# Fitting a nanobody to a mycobacterial dodecin domain-containing protein

A surface that mixes greasy side chains with charges and exposed backbone poses a double problem: a binder must cover the nonpolar parts without stranding polar groups away from water. The site considered here, on a dodecin domain-containing protein from Mycobacterium, presented that mixture across a helix, a strand and the loop between them.

Target sequence: MADQPEVRSDKITVPQRMDANHVRALAMQKAQHKVRRGHRVADLQLGDSTPAGGDDVQWSFTYRVV

Starting nanobody (VHH) sequence: QWQLVESGGGLVQAGGSLRLSCTASGFTVSDHSFGWYRQTAGNEREWVAFIDIDGGTNYADSVKGRFTISRDNAKNTVYLQMNSLKPEDTAVYYCATYVITIDSPSDVITYWGQGTPVTVSS

Modelled complex:
Amino acid sequence: MADQPEVRSDKITVPQRMDANHVRALAMQKAQHKVRRGHRVADLQLGDSTPAGGDDVQWSFTYRVV
Amino acid sequence: QWQLVESGGGLVQAGGSLRLSCTASGFTVSDHSFGWYRQTAGNEREWVAFIDIDGGTNYADSVKGRFTISRDNAKNTVYLQMNSLKPEDTAVYYCATYVITIDSPSDVITYWGQGTPVTVSS
């Protein structure tokens, strides 16, 4: 049986252009909200950002659940 | 209700130091990341520093080595220690925190303080 959890993909829309490390911290919080108790987010990687209307910026990211 | 109140701004000579405070009420600073921003008239707010929940920090290149963000959980306060101040650091300084939302078009709501003005004279 494989021990590696699947890689998940998500996006986070932030209200302005932010430092990438700050966006990574917020993306970690969003991902942790989606993970069941007793599990945690690992290896979170930011991808590209794109304008999302108004001043908003959308970033893609991936992570693993462990 | 959530509130952020900045203090500690004022007039200082170039080369001097100031410590700004951002005191939270209605929530616990240890549960959130925080950013410091600054704004001059006619311009957008510029990011200065952030501190994440785990204590990791980062800074804009223009302030690296001179400014330090920190958190005192006992006082429910985030600080910005500003050393070696320059006239170009003159601005209104704002602290901000962020809330992840689930059922909104934007994933993040930003809460801002009222700002504290800093003037650095040459």

All structures and binding effects described here were computed, and none was measured. Each candidate was made from the template, meaning the best design so far. Mutations always refer to the binder, and numbering runs sequentially along each chain, without an antibody scheme.

## 1. Ser33→Trp + Tyr98→Ser + Pro105→Ala

Ser33 in CDR1 grazed target His22, Leu26 and Gln29. In CDR3, Tyr98 rested against target Met18, His22 and Leu26, while Pro105 made no lasting contact. With these mutations installed, the nanobody was predicted to be an inferior binder.

The candidate could not be placed reliably on the target. Losing the tyrosine ring or crowding the helix with tryptophan could each have hurt, but their effects were not separated.

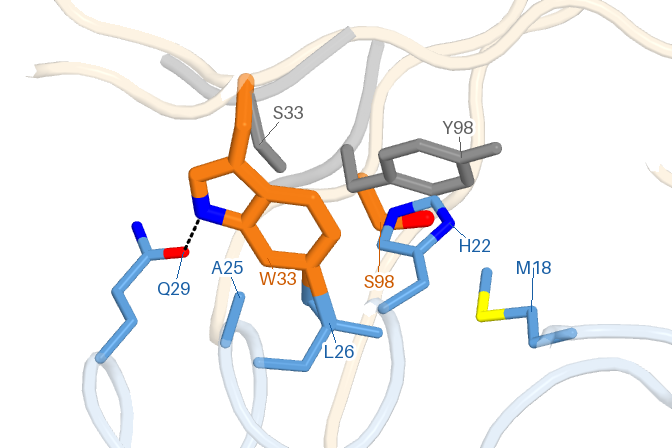
Ser33→Trp and Tyr98→Ser near target Met18, His22, Leu26 and Gln29, with old side chains in gray, new ones in orange and target residues in blue. Dashes in these pictures mark polar contacts in a single prediction; the text counts only contacts that most of the models share.

## 2. Ile100→Thr

Ile100 in CDR3 lay against Leu26 and Lys30 of the target helix. The threonine variant was expected to leave the binder less able to bind.

No dependable arrangement of the complex emerged. Threonine branches like isoleucine but is smaller and carries a hydroxyl, which suggested that this position needed a nonpolar surface.

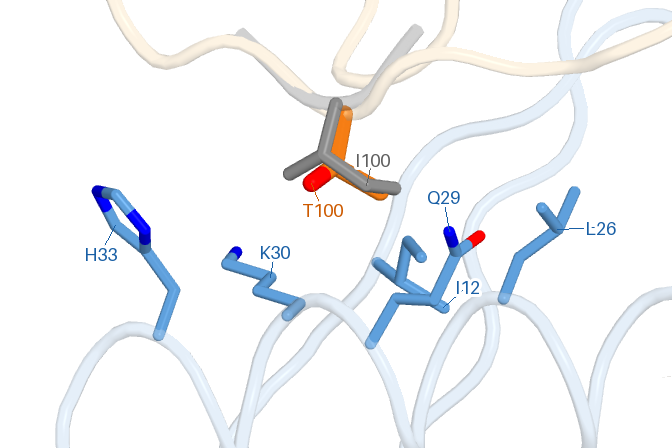
Ile100→Thr beside target Leu26, Gln29, Lys30 and His33.

## 3. Tyr98→Lys

This mutation put a flexible cation in place of the ring that covered target Met18, His22 and Leu26. In the predictions, it came out behind the template.

Its binding geometry was uncertain. Lysine probably lacked the flat face this patch suited, and its charge would be costly to bury.

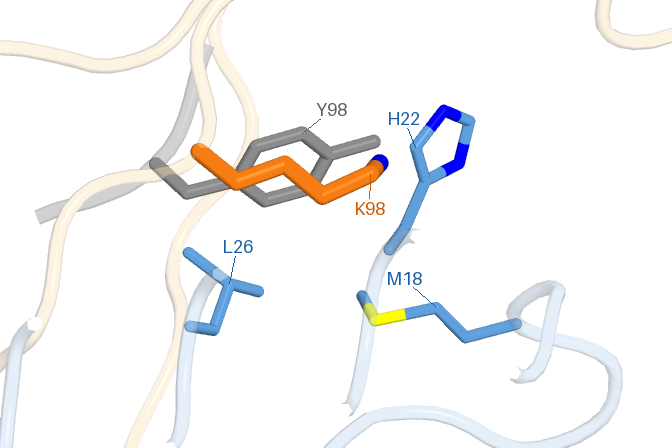
Tyr98→Lys with target Met18, His22 and Leu26.

## 4. Ser106→Glu

Ser106 in CDR3 only brushed target Asp56. The modelled complex with the glutamate variant held about as tightly as that of the template, which was retained.

Glu106 found no steady partner. It may have turned toward water, avoiding the target's like charge at little cost.

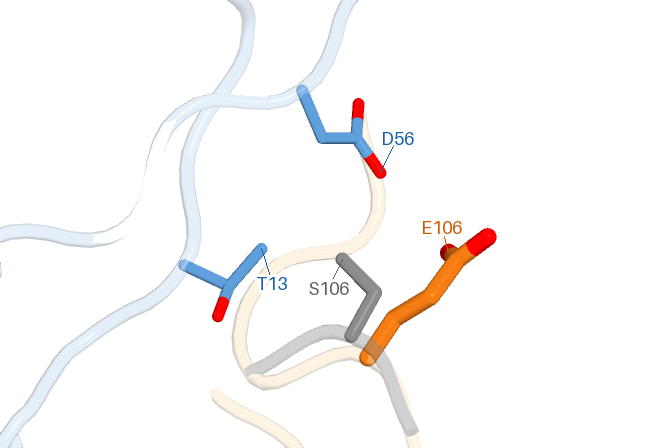
Ser106→Glu near target Thr13 and Asp56.

## 5. Asn58→Tyr

Asn58 in CDR2 made glancing contact with target Asp19 and Asn21. With tyrosine installed, the nanobody was predicted to be a roughly equivalent binder, and the mutation was not kept.

Tyr58 leaned on target Asn21. Covering a small polar side chain with a ring apparently offered little reward.

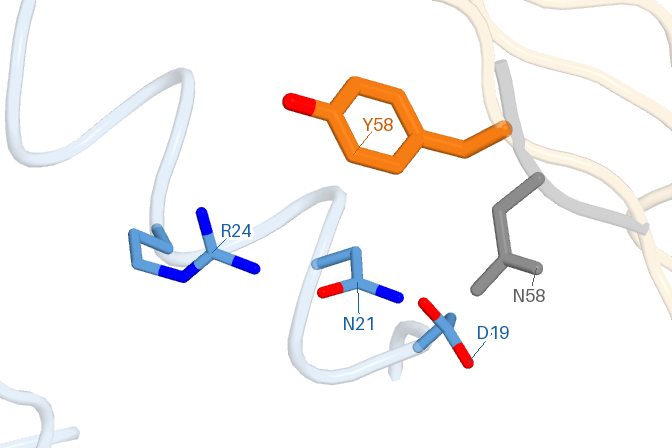
Asn58→Tyr alongside target Asp19, Asn21 and Arg24.

## 6. Thr110→Val

Thr110 in CDR3 just reached target Pro15. The valine variant was expected to leave the binder about as able to bind, so threonine stayed.

Val110 settled against that proline. The nonpolar pairing was reasonable, but probably too small to matter.

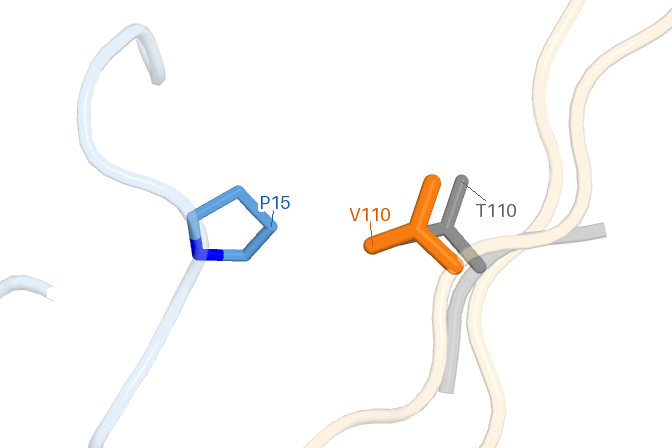
Thr110→Val next to target Pro15.

## 7. Phe50→Lys

Phe50 in CDR2 pressed against target Asn21 and His22. The lysine candidate was computed to fall behind the template.

It yielded no trustworthy bound structure. A likely reason was that a mobile, charged chain could not replace a rigid ring against the start of the target helix.

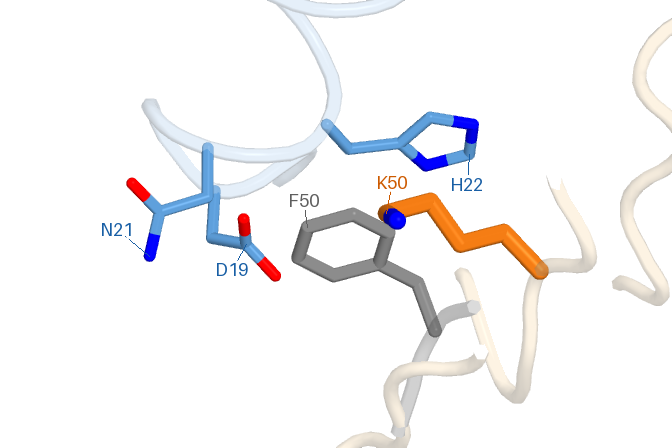
Phe50→Lys with target Asp19, Asn21 and His22.

## 8. Asp54→Trp

Asp54 in CDR2 had no consistent contact with the target. The complex with the tryptophan variant was predicted to hold more tightly, and this candidate became the template.

Trp54 lay across target Ala25, Met28 and Gln29. Binder Ser33 and Asp52 also gained packing on target His22 and Ala25, respectively, while binder Val108 drew away from target Ile12. The broad indole probably helped by covering nonpolar helix surface that a short, charged aspartate could not use.

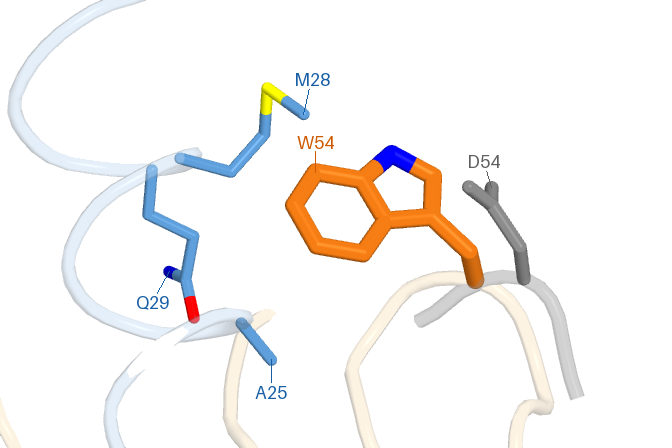
Asp54→Trp beside target Ala25, Met28 and Gln29.

## 9. Phe50→Thr + Ile100→Met + Asp107→Asn

In the new template, Phe50 touched target Asp19, Asn21 and His22, and Ile100 touched target Leu26 and Gln29. Asp107 in CDR3 nestled against target Ile12, Thr13 and Lys30, hydrogen bonding to the threonine's backbone and forming a salt bridge with the lysine. With all three mutations installed, the predicted result was an inferior binder.

Its placement remained unresolved. Loss of the ring and loss of the charge were both plausible causes, and methionine's part was unknown.

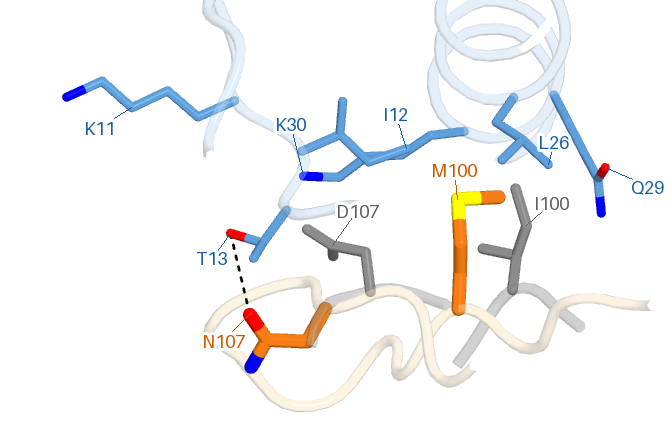
Ile100→Met and Asp107→Asn among target Ile12, Thr13, Leu26, Gln29 and Lys30.

## 10. Asn58→Tyr + Tyr98→Thr + Asp107→His

Asn58 skimmed target Asp19 and Asn21, Tyr98 covered target Met18 and His22, and Asp107 linked target Thr13 and Lys30. This variant was expected to leave the binder far less able to bind.

No reliable contacts could be read. Because Tyr58 had been neutral on the earlier template, suspicion fell on the two CDR3 mutations, without singling out either.

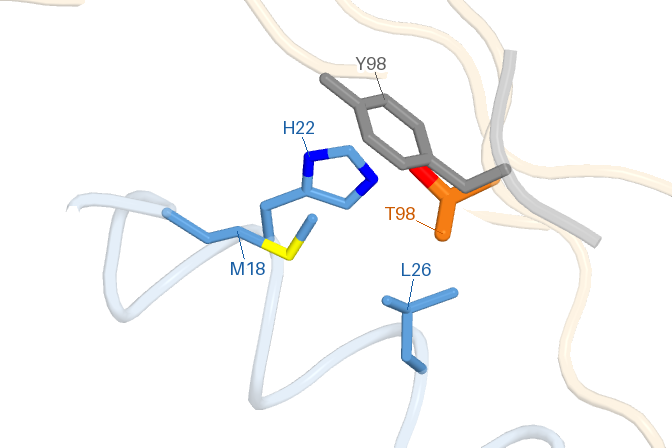
Tyr98→Thr near target Met18, His22 and Leu26.

## 11. Tyr98→His

Here only the ring against target Met18 and His22 was exchanged. The candidate was computed to come out about level with the template, which kept its tyrosine.

His98 touched both residues and also target Leu26, though binder Ser33 lost its packing on target His22. Set beside the lysine result, this suggested that a flat aromatic ring mattered more than the tyrosine hydroxyl.

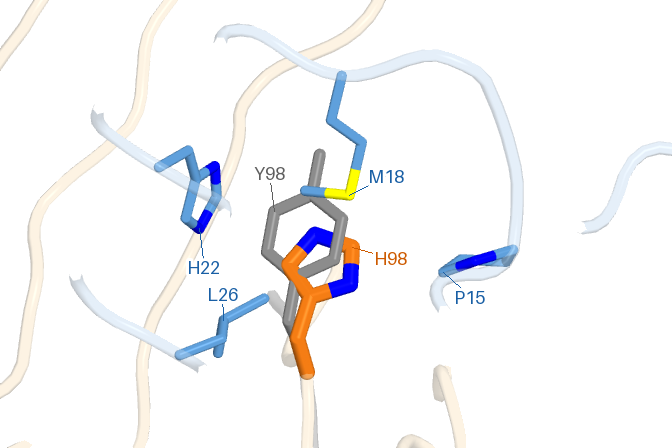
Tyr98→His with target Pro15, Met18, His22 and Leu26.

## 12. Phe50→Tyr + Tyr98→Asn + Asp107→Glu

Phe50 and Tyr98 both bore on target His22 and its neighbours, while Asp107 engaged target Ile12, Thr13 and Lys30. The complex with this variant was predicted to hold less tightly than the template's.

The binder's orientation was left in doubt. Two mutations looked conservative, yet both added bulk at the interface, and the third removed a ring. Any of them could have contributed.

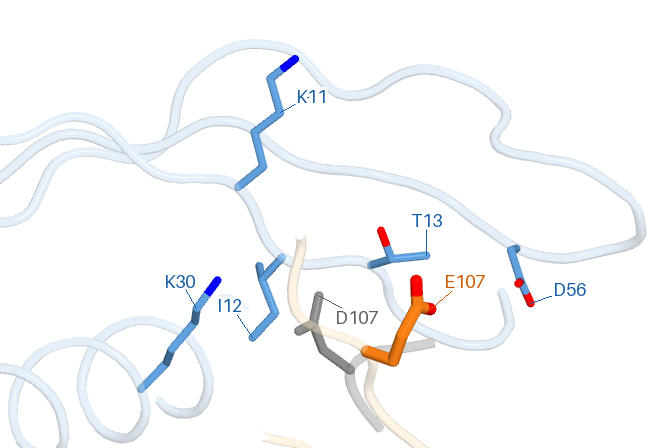
Asp107→Glu near target Lys11, Ile12, Thr13, Lys30 and Asp56.

## 13. Phe34→His + Ile100→Val + Ser106→Arg

Phe34 in CDR1 lightly touched target His22, Ile100 sat on target Leu26 and Gln29, and Ser106 grazed target Thr13 and Asp56. With these mutations installed, the nanobody was predicted to be a far superior binder, and all three entered the template.

Val100 fitted among target Leu26, Gln29, Lys30 and His33, Arg106 formed a salt bridge with target Asp56, and His34 had no steady target contact. Binder Asp31 gained a backbone hydrogen bond to target Gln29, while binder Trp47 and Phe50 reached target His22 and Ala25, respectively. Binder Ser33 let go of target His22, and binder Glu44 lost a salt bridge with target Arg17.

The smaller valine may have let the helix seat differently while arginine supplied a complementary charge, but the credit belonged to the set.

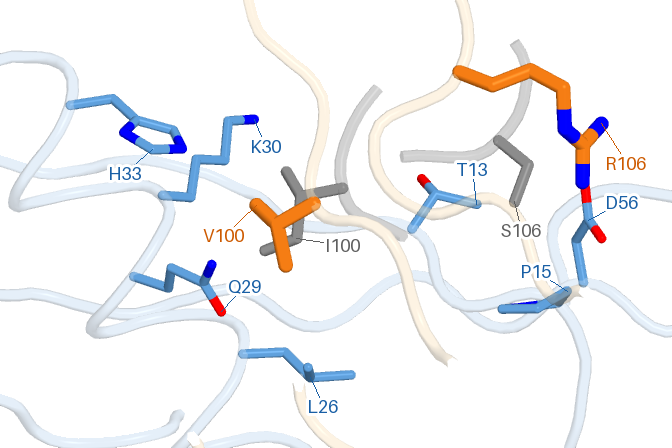
Ile100→Val and Ser106→Arg with target Leu26, Gln29, Lys30, His33 and Asp56.

## 14. Asp107→Glu

Asp107 lay against target Ile12 and Lys30, pairing with the lysine's charge and hydrogen bonding to the backbone of target Thr13. The glutamate variant was expected to leave the binder far less able to bind.

Glu107 kept the hydrogen bond and salt bridge but no longer packed against the lysine. Binder Ile102 took up packing there, and binder Val108 gained a backbone hydrogen bond with target Thr13. These contacts did not explain so large a loss, though the extra methylene may have strained the loop.

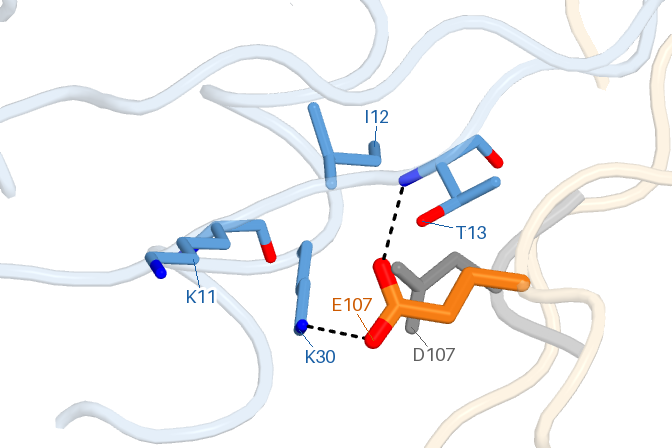
Asp107→Glu beside target Lys11, Ile12, Thr13 and Lys30.

## 15. Val100→Tyr

Val100 occupied the space between target Leu26, Gln29, Lys30 and His33. In the predictions, the tyrosine candidate came out far behind the template.

Tyr100 retained only target Lys30 and His33. Binder Asp31 lost its bond to target Gln29, binder Trp47 and Phe50 slid back toward target Asp19 and Asn21, and binder Ser33 again bonded to target His22. The bulky ring seemed to undo the seating reached in candidate 13.

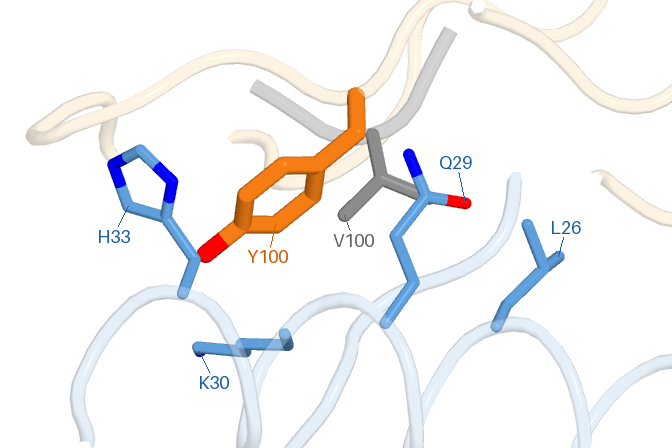
Val100→Tyr among target Leu26, Gln29, Lys30 and His33.

## 16. Asn58→Asp

By now Asn58 was hydrogen bonded to target His22. The modelled complex with the aspartate variant held more tightly, and this candidate became the template.

Asp58 preserved the bond and also packed against the histidine, while binder Asp52 lost its packing on target Ala25. A carboxylate is a stronger hydrogen bond acceptor than an amide, which may have outweighed its closeness to the like charge of target Asp19.

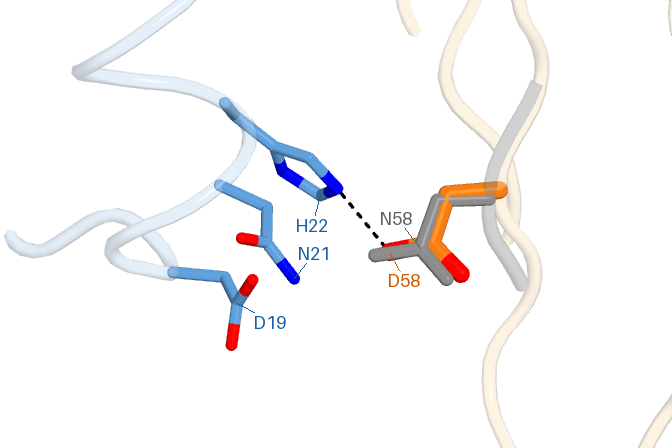
Asn58→Asp with target Asp19, Asn21 and His22.

## 17. Phe50→Ser + Val100→Met + Asp107→Tyr

Phe50 covered target His22 and Ala25, Val100 met the target helix between Leu26 and His33, and Asp107 held target Ile12, Thr13 and Lys30. With these mutations installed, the nanobody was predicted to be a far inferior binder.

No credible complex was obtained. Removing a ring, lengthening a compact side chain and abolishing a salt bridge could all have contributed.

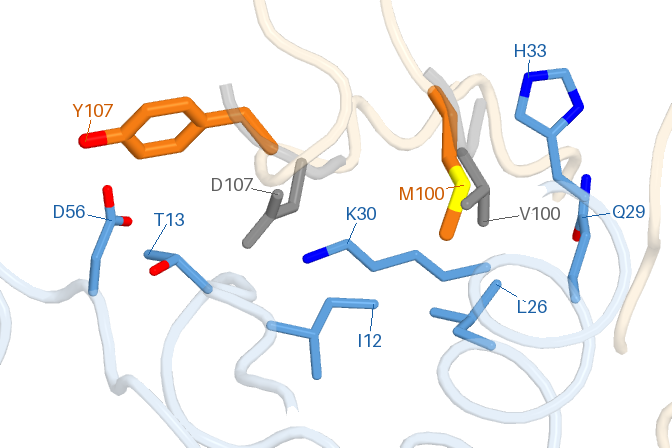
Val100→Met and Asp107→Tyr near target Ile12, Thr13, Leu26, Lys30 and His33.

## The resulting design and what the target wants

The best design was candidate 16, carrying Phe34→His + Asp54→Trp + Asn58→Asp + Ile100→Val + Ser106→Arg. It was predicted to bind far better than the starting nanobody, and its interface was modelled with confidence.

Final sequence: QWQLVESGGGLVQAGGSLRLSCTASGFTVSDHSHGWYRQTAGNEREWVAFIDIWGGTDYADSVKGRFTISRDNAKNTVYLQMNSLKPEDTAVYYCATYVVTIDSPRDVITYWGQGTPVTVSS

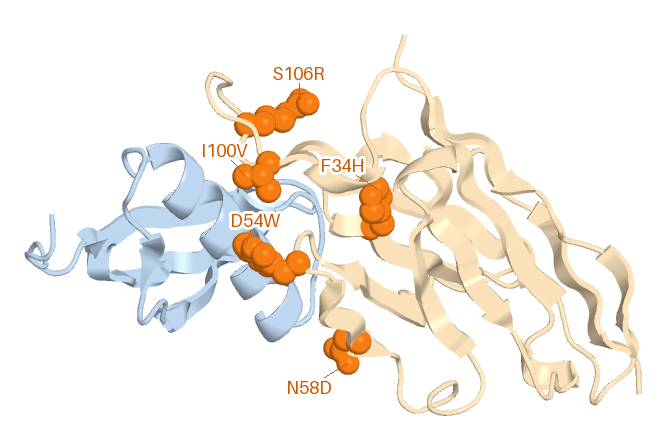
The whole final complex, with the target in pale blue, the binder in pale orange and side chains that differ from the start as orange spheres.

Along the target helix, the predictions favored rings: binder Phe50 against target His22 and Ala25, binder Trp54 over target Ala25 and Met28, and tyrosine or histidine at binder position 98 against target Met18 and Leu26. Binder position 100 suited a compact, branched, nonpolar side chain, although valine's advantage was seen only together with His34 and Arg106.

They also favored short acids at particular spots, with binder Asp58 facing target His22 and binder Asp107 joining the backbone of target Thr13 to target Lys30. Untested supporting contacts included binder Val108 against target Ile12, Val14, Pro15 and Leu26, and the framework's Tyr37 and Trp47 against target Gln16 and His22, respectively.

The predictions argued against lysine at binder positions 50 and 98, a polar or bulky residue at 100, and even the modest lengthening of aspartate to glutamate at 107. They favored preserving the size and character of these anchors while extending nonpolar coverage along the helix.